The target is a DUF2280 domain-containing protein from Acinetobacter baumannii.

Target sequence: MARLNKRVKLYIVRSLATYETPSETARGVQEEFGITVTKQQCEAYDPTKKTGQDLSEEFKTEFYRVRKEMNDNLRANPIANIAYRLKRL

Starting nanobody, numbered sequentially along the chain: QVQLQESGGGLVQPGGSLRLSCAASGFLFRLTRNGWFRQAPGKEREFVAASSTYAGRTNYADSVKGRFTISTDNAKNTVYLQMNSLNSGDTAVYYCAARERGRSRNPLSDDFDYWGQGTQVTVSS

Here is the predicted structure of the unmutated complex.
Amino acid sequence: MARLNKRVKLYIVRSLATYETPSETARGVQEEFGITVTKQQCEAYDPTKKTGQDLSEEFKTEFYRVRKEMNDNLRANPIANIAYRLKRL
Amino acid sequence: QVQLQESGGGLVQPGGSLRLSCAASGFLFRLTRNGWFRQAPGKEREFVAASSTYAGRTNYADSVKGRFTISTDNAKNTVYLQMNSLNSGDTAVYYCAARERGRSRNPLSDDFDYWGQGTQVTVSS
């Protein structure tokens, strides 16, 4: 099993922080990097879920920073971004 | 929403150099690629260069390879196109473009989601 480098991990963290699903994120990793990952591997990078509880502090910090900016963007554009707000459960 | 604005176009003599800038604004965290295209009068828009945000890849059209360099300054949210050894065939309007991941895609659509309004580059003897 090849280890994911930091650029791939950062891509995954930011994708999930902007409310992409793990499946959408996995497809994006294949498209961007030519690397196959599972949705389960991607789920480990979402610190709001049980599977992501052990994510490093560096990536947790980045996740919540991006999530906050995403939420601020959605708040500023509520009609255009309603679908993303519904994904937040 | 992403907005792109090119600058740095102008008149230059053959063999000269020019650097184009593309300033990006808006919500940029979902961008995955930046690119440059150009269109000469009476011709179709053609690809010039692209850079991947994450994968570290750059791509160039054969006609500019070795003469043009795409680069980025993430602190300024700016993409550059350094153009060296310019010739009359490089005369065109140059467009900055960006791709956003996670948008719904038409399978037949191009790779880029956002476009600037263009900057004129004219190479004259």

All structures and mutation effects here are computed predictions, not measurements.

## Step 1: R30Y/R101H

Is R30Y/R101H predicted to be the better binder? No, it is predicted to be worse. In the parent sequence, R30 (CDR1) hydrogen-bonds to target T18, R101 (CDR3) to target S15, and both form salt bridges with target E20. The variant has no reliable pose, perhaps because neither replacement keeps a full positive charge.

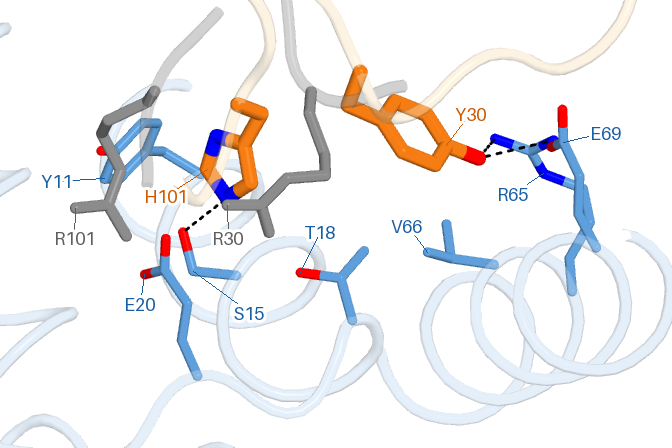
R30Y/R101H near target S15, T18 and E20, with old side chains gray, new ones orange and target residues blue. Here and below, any dashes link polar atoms that lie close in one sampled model; the text counts only contacts that most of the models share.

## Step 2: F27W/F29L/S52T/Y54K

How does F27W/F29L/S52T/Y54K compare with the parent sequence? It probably underperforms, and its placement is uncertain. The mutations alter CDR1 packing around target E69, S52's hydrogen bond to target E32, and Y54's packing from CDR2 on target L10, Y11 and F33. Any could be responsible.

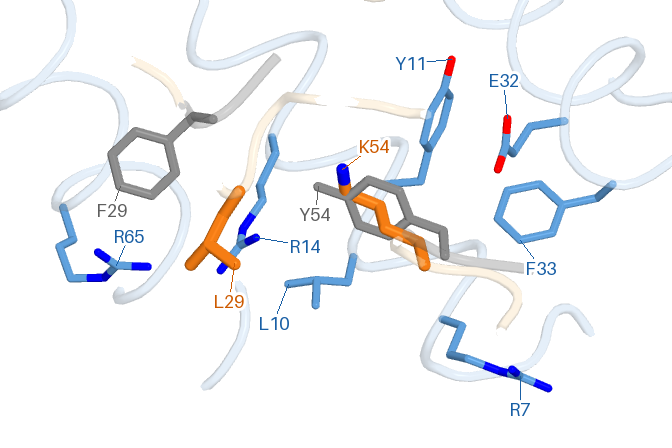
F29L/Y54K, laid onto the parent's pose, near target Y11, R14 and F33.

## Step 3: F29G/Y54R

Would you expect F29G/Y54R to destabilise the complex? Yes, it is likely destabilised, with no dependable pose. Glycine removes F29's packing on target V66 and its neighbours, while arginine replaces Y54's ring with a positive charge that target R7 and R14 may repel.

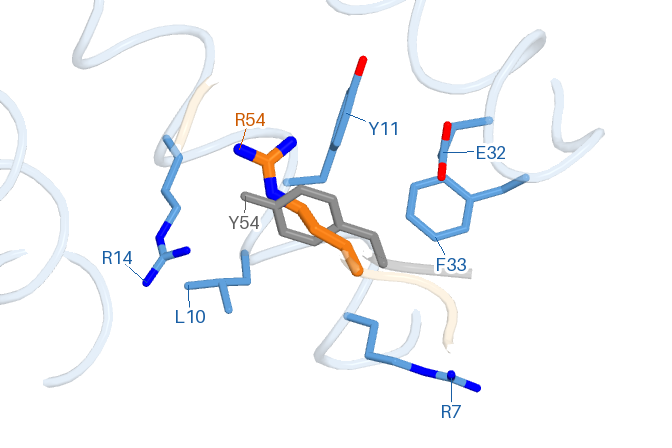
Y54R, superimposed on the parent's pose, near target R7, Y11 and R14.

## Step 4: F29S

Is F29S predicted to bind better? Yes, and it becomes the parent sequence. F29 packs on target R14, R65, V66 and E69, whereas serine hydrogen-bonds to E69. A small hydroxyl may suit this charged patch better than a ring. Binder Y54 also gains packing on target R14, although F27 loses target T18 and R101 loses its hydrogen bond to target S15.

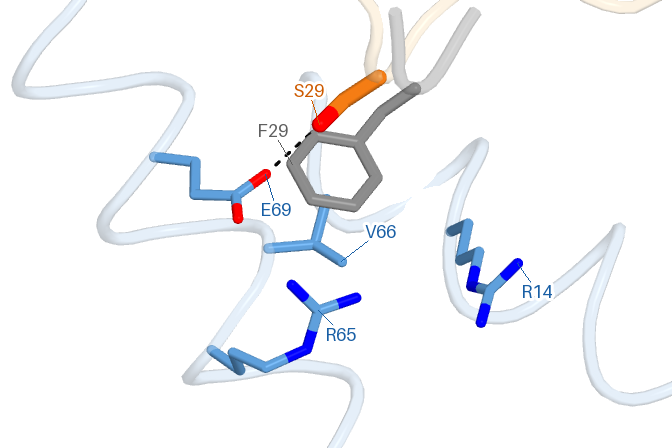
F29S beside target R14, R65, V66 and E69.

## Step 5: R101G

What does R101G do to the design? It probably underperforms the parent sequence by a wide margin. R101 packs on target Y11 and S15, and with glycine no convincing pose emerges. This surface seems to need a substantial side chain over it.

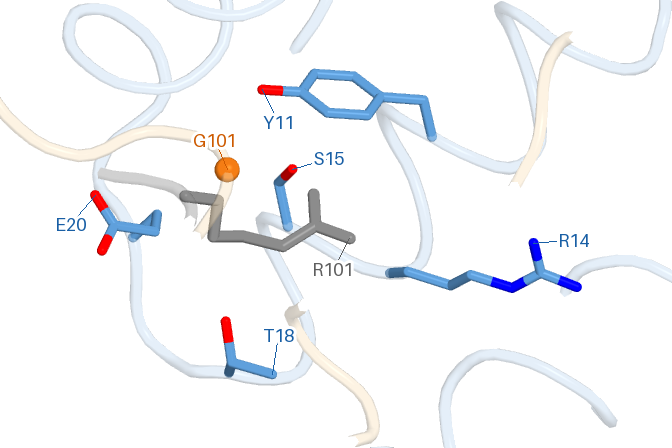
R101G near target Y11, S15 and E20.

## Step 6: G102Y

Would you expect G102Y to destabilise the complex? Yes, it is likely much less stable, and the pose is unresolved. G102 only grazes target E20, so tyrosine may crowd the site or restrict a CDR3 conformation that glycine allows.

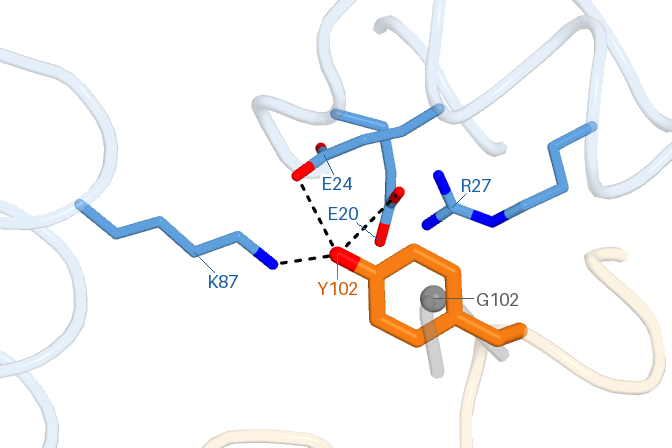
G102Y near target E20, E24 and R27.

## Step 7: Y54F/N106Q

Is Y54F/N106Q the better predicted binder? No, it is predicted to be worse. Without the hydroxyl, F54 loses the hydrogen bond to target R14. It keeps packing on target Y11, R14 and F33, and adds L10 and a backbone hydrogen bond to R7. Position 106 makes no lasting contact either way, and these mixed changes leave the cause unclear.

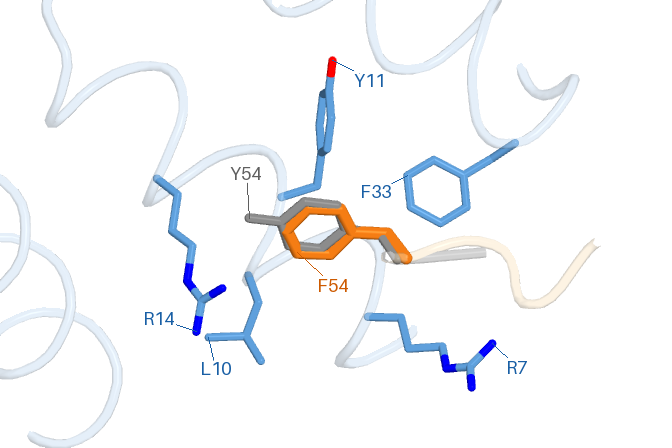
Y54F among target L10, Y11, R14 and F33.

## Step 8: G56F/R99M/G102Q/S104D

How does G56F/R99M/G102Q/S104D fare against the parent sequence? It probably falls far short, with no settled pose. The original residues only brush target R7, E31, E20 and R27, respectively. Losing flexible glycines could matter, as could making CDR3 less positive near target glutamates.

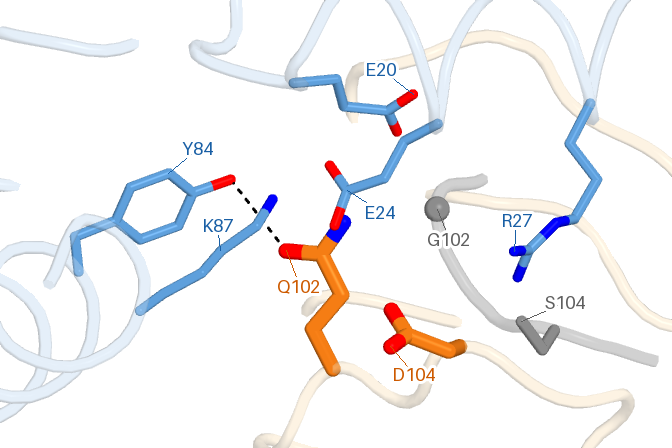
G102Q/S104D near target E20, E24 and R27.

## Step 9: R101Y/R103N

Should R101Y/R103N destabilise the complex? Yes, the predicted loss is large, and the binder cannot be placed reliably. R101 rests on target Y11 and S15, while R103 skims target E31. Charge loss or a poorly fitting tyrosine might explain it.

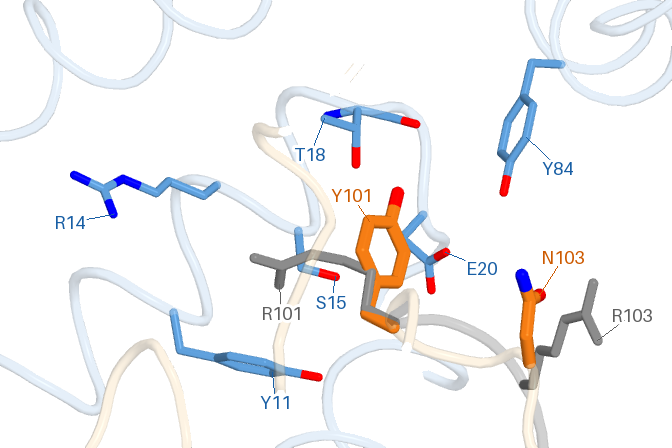
R101Y/R103N, laid onto the parent's pose, near target Y11, S15 and E20.

## Step 10: R30F

Is R30F predicted to improve binding? No, it is predicted to be worse, with an uncertain pose. R30 packs on and hydrogen-bonds to target T18 and Y84, and forms a salt bridge with E20. Phenylalanine can pack but offers neither charge nor hydrogen-bond donors, which probably accounts for the drop.

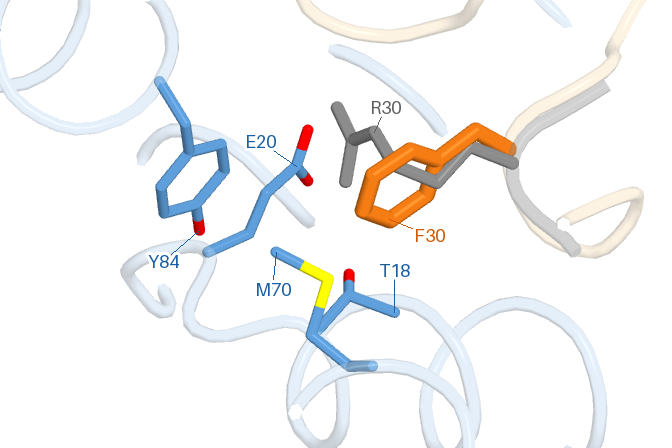
R30F near target T18, E20 and Y84.

## Step 11: F27Q/G102R/R103K/S104Y

How does F27Q/G102R/R103K/S104Y measure up? It probably does far worse than the parent sequence and lacks a trustworthy pose. Glutamine replaces the ring lying on target E69, M70 and N73. The CDR3 positions have only marginal contacts, but the mutations include another loss of G102, so the blame cannot be assigned.

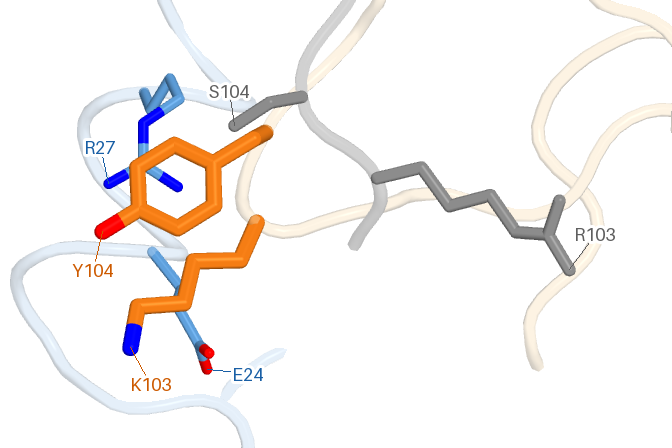
R103K/S104Y, overlaid on the parent's pose, near target E24 and R27.

## Step 12: F27Y/S29A/T32I/Y54G

Would you expect F27Y/S29A/T32I/Y54G to destabilise the complex? Yes, probably severely, and no clear pose remains. Alanine cannot make S29's hydrogen bond to target E69, and glycine strips Y54's ring from target Y11, R14 and F33. Changes to the packed F27 and peripheral T32 may contribute.

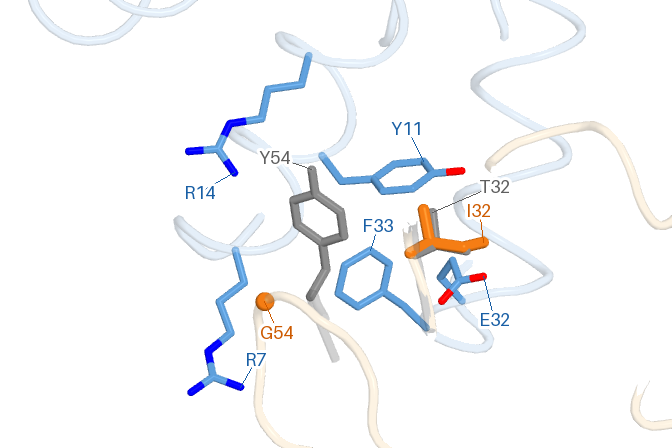
T32I/Y54G, laid onto the parent's pose, near target Y11, E32 and F33.

## Step 13: Y54F/A55S/R101F/L108G

Is Y54F/A55S/R101F/L108G predicted to be the better binder? Yes, and all these mutations enter the parent sequence. F101 extends arginine's packing on target Y11 and S15 to R14 and E20. F54 gives up the hydrogen bond to target R14 but adds packing on L10. S55 stays against target F33 and gains a backbone hydrogen bond to R7, while binder R30 gains one to target T18's backbone. Position 108 has no stable contact before or after.

Broader aromatic packing around target Y11 and R14 is a plausible explanation, though no mutation is isolated. Y54F also appears in step 7, so its companions evidently matter.

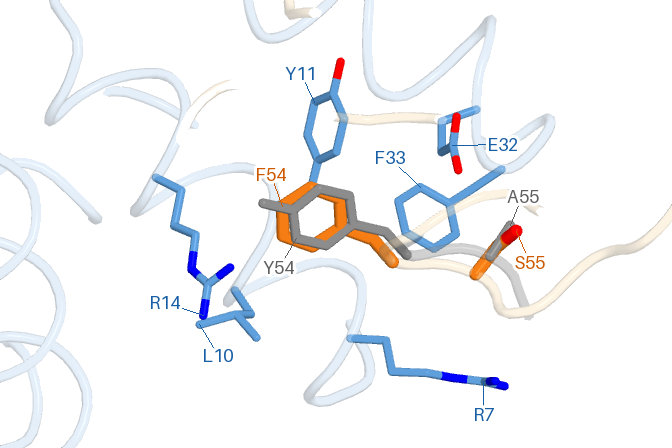
Y54F/A55S near target R7, L10, Y11 and F33.

## Step 14: R33Q/F54E/S55I/S104A

How does R33Q/F54E/S55I/S104A compare with the new parent sequence? It probably underperforms badly, with no credible pose. Glutamate puts a charge where F54 packs on target L10, Y11 and F33, and isoleucine may crowd S55's place beside F33. Binder R33 and S104 have no consistent contacts to lose.

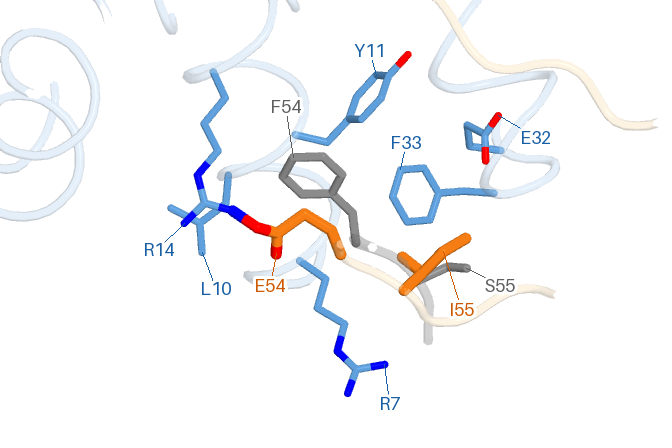
F54E/S55I near target L10, Y11 and F33.

## Step 15: S29R/S52E/S55F/S104I

Would S29R/S52E/S55F/S104I be expected to destabilise the complex? Yes, likely by a lot, and the pose is undetermined. S29 and S52 hydrogen-bond to target E69 and E32, and S55 lies against target F33. Larger residues may not fit, and a glutamate at 52 could repel target E32.

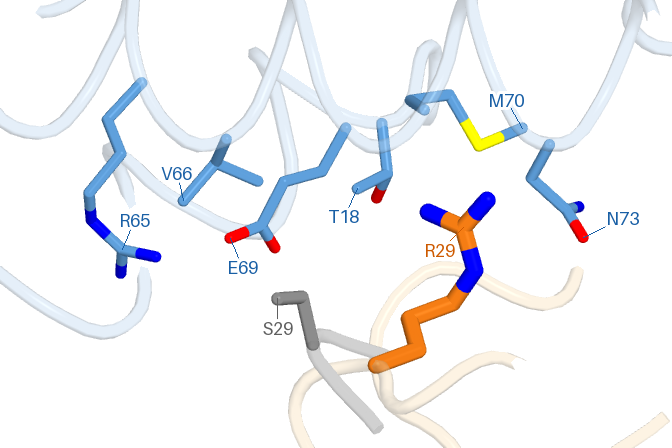
S29R, superimposed on the parent's pose, near target V66, E69 and M70.

## Step 16: R30F/T53K/G102A/S104H

Is R30F/T53K/G102A/S104H predicted to bind better? No, far worse. F30 still packs on target T18 and M70 and reaches V66, E69 and N73, but arginine's E20 salt bridge and hydrogen bonds to T18 and Y84 disappear. K53 has no lasting contact, and A102 and H104 only graze the target. Binder S55 and P107 gain contacts with target E32 and R27, respectively. Together with step 10, this suggests that packing cannot replace R30's polar interactions.

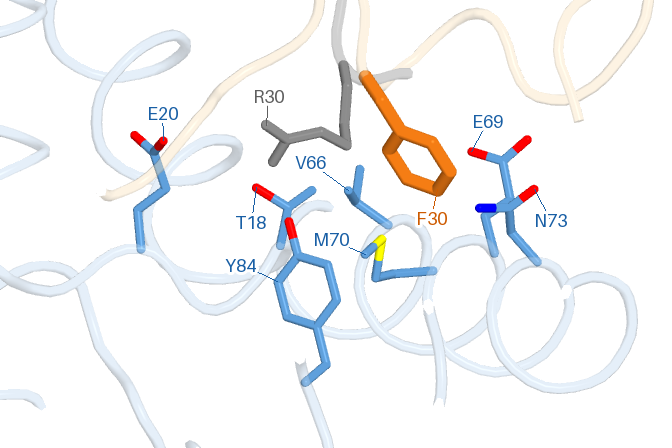
R30F near target T18, E20, M70 and Y84.

## Step 17: S29K/S52L/F101Y/S104G

What is the effect of S29K/S52L/F101Y/S104G? It probably trails the parent sequence by far, with no firm pose. The serine hydroxyls that bond to target E69 and E32 are removed, and a hydroxyl is added to the ring packed on target Y11 and S15. Their separate effects are unknown.

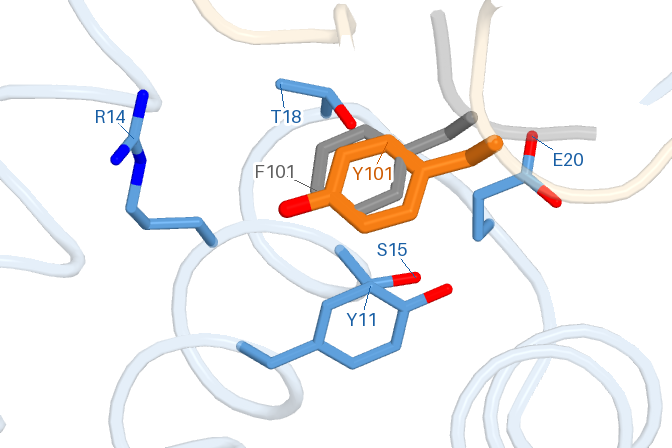
F101Y near target Y11, R14, S15 and E20.

## Step 18: S104R

Would you expect S104R to destabilise the complex? No, stability likely stays about the same, and the parent sequence is kept. Neither residue holds a target contact, although binder R30 loses its packing on target Y84. Position 104 seems to have room for a long, charged side chain without benefiting from it.

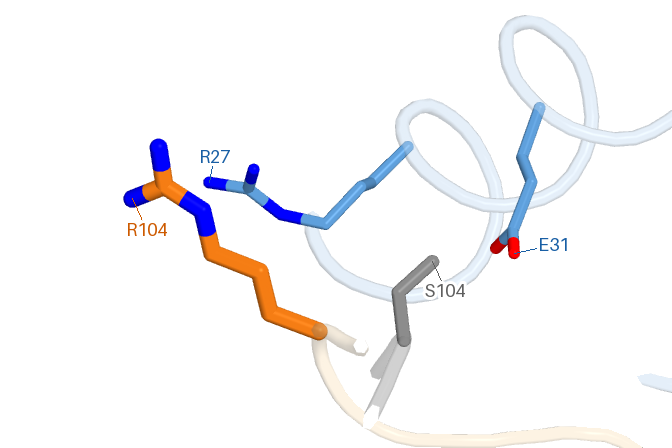
S104R near target R27 and E31.

## Step 19: T53I/D113R

Is T53I/D113R predicted to be the better binder? Yes, and both mutations are kept. T53 only brushes target E32, and neither new residue contacts the target consistently. However, binder R33 now packs on target E32, and S55 hydrogen-bonds to E32's backbone. The gain may be indirect, through loop shape or a more positive binder facing target E31 and E32.

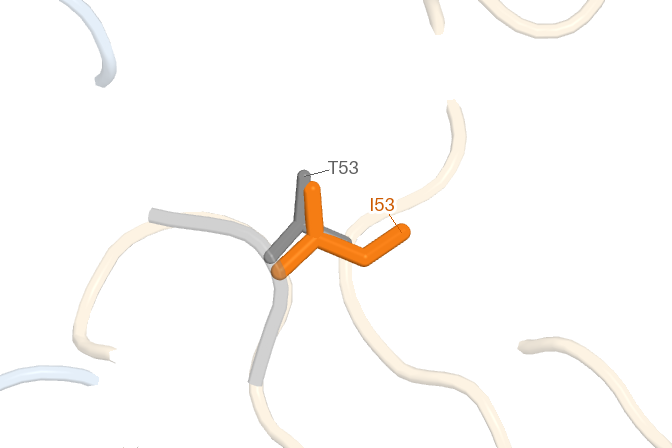
T53I, with no target residue close enough to be drawn.

## What the predictions favor

The best design carries F29S/T53I/Y54F/A55S/R101F/L108G/D113R. It is predicted to bind far better than the starting nanobody, with a confidently modelled interface.

Final sequence: QVQLQESGGGLVQPGGSLRLSCAASGFLSRLTRNGWFRQAPGKEREFVAASSIFSGRTNYADSVKGRFTISTDNAKNTVYLQMNSLNSGDTAVYYCAAREFGRSRNPGSDDFRYWGQGTQVTVSS

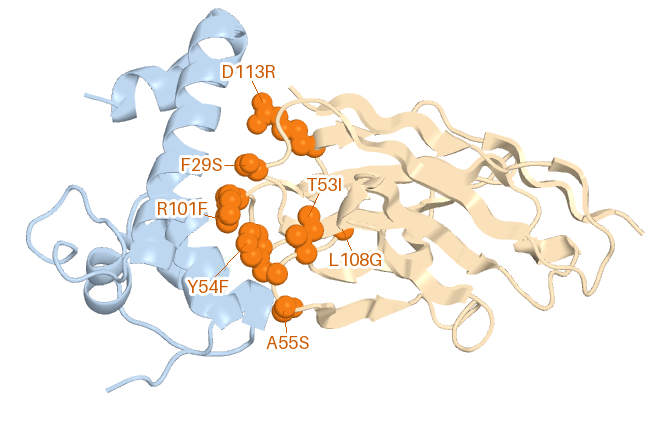
The final complex, with the target pale blue, the binder pale orange and the changed side chains as orange spheres.

The predictions favor aromatic rings against the target's helices: binder F54 on L10, Y11, R14 and F33, F101 on Y11, R14, S15 and E20, and F27 on E69, M70 and N73. They favor arginine at binder position 30, pairing with target E20 and hydrogen-bonding to T18 and Y84. Binder R33 and R99 supply further salt bridges to target E31 and E32. Small serines suit binder position 29, facing target E69, and positions 52 and 55, facing target E32.

They disfavor phenylalanine at binder position 30, glycine at 101 and tyrosine at 102. With less certainty, since these mutations come only in combinations, they also argue against other replacements for G102, a charge or glycine at 54, and bulky residues in place of the serines at 29, 52 and 55.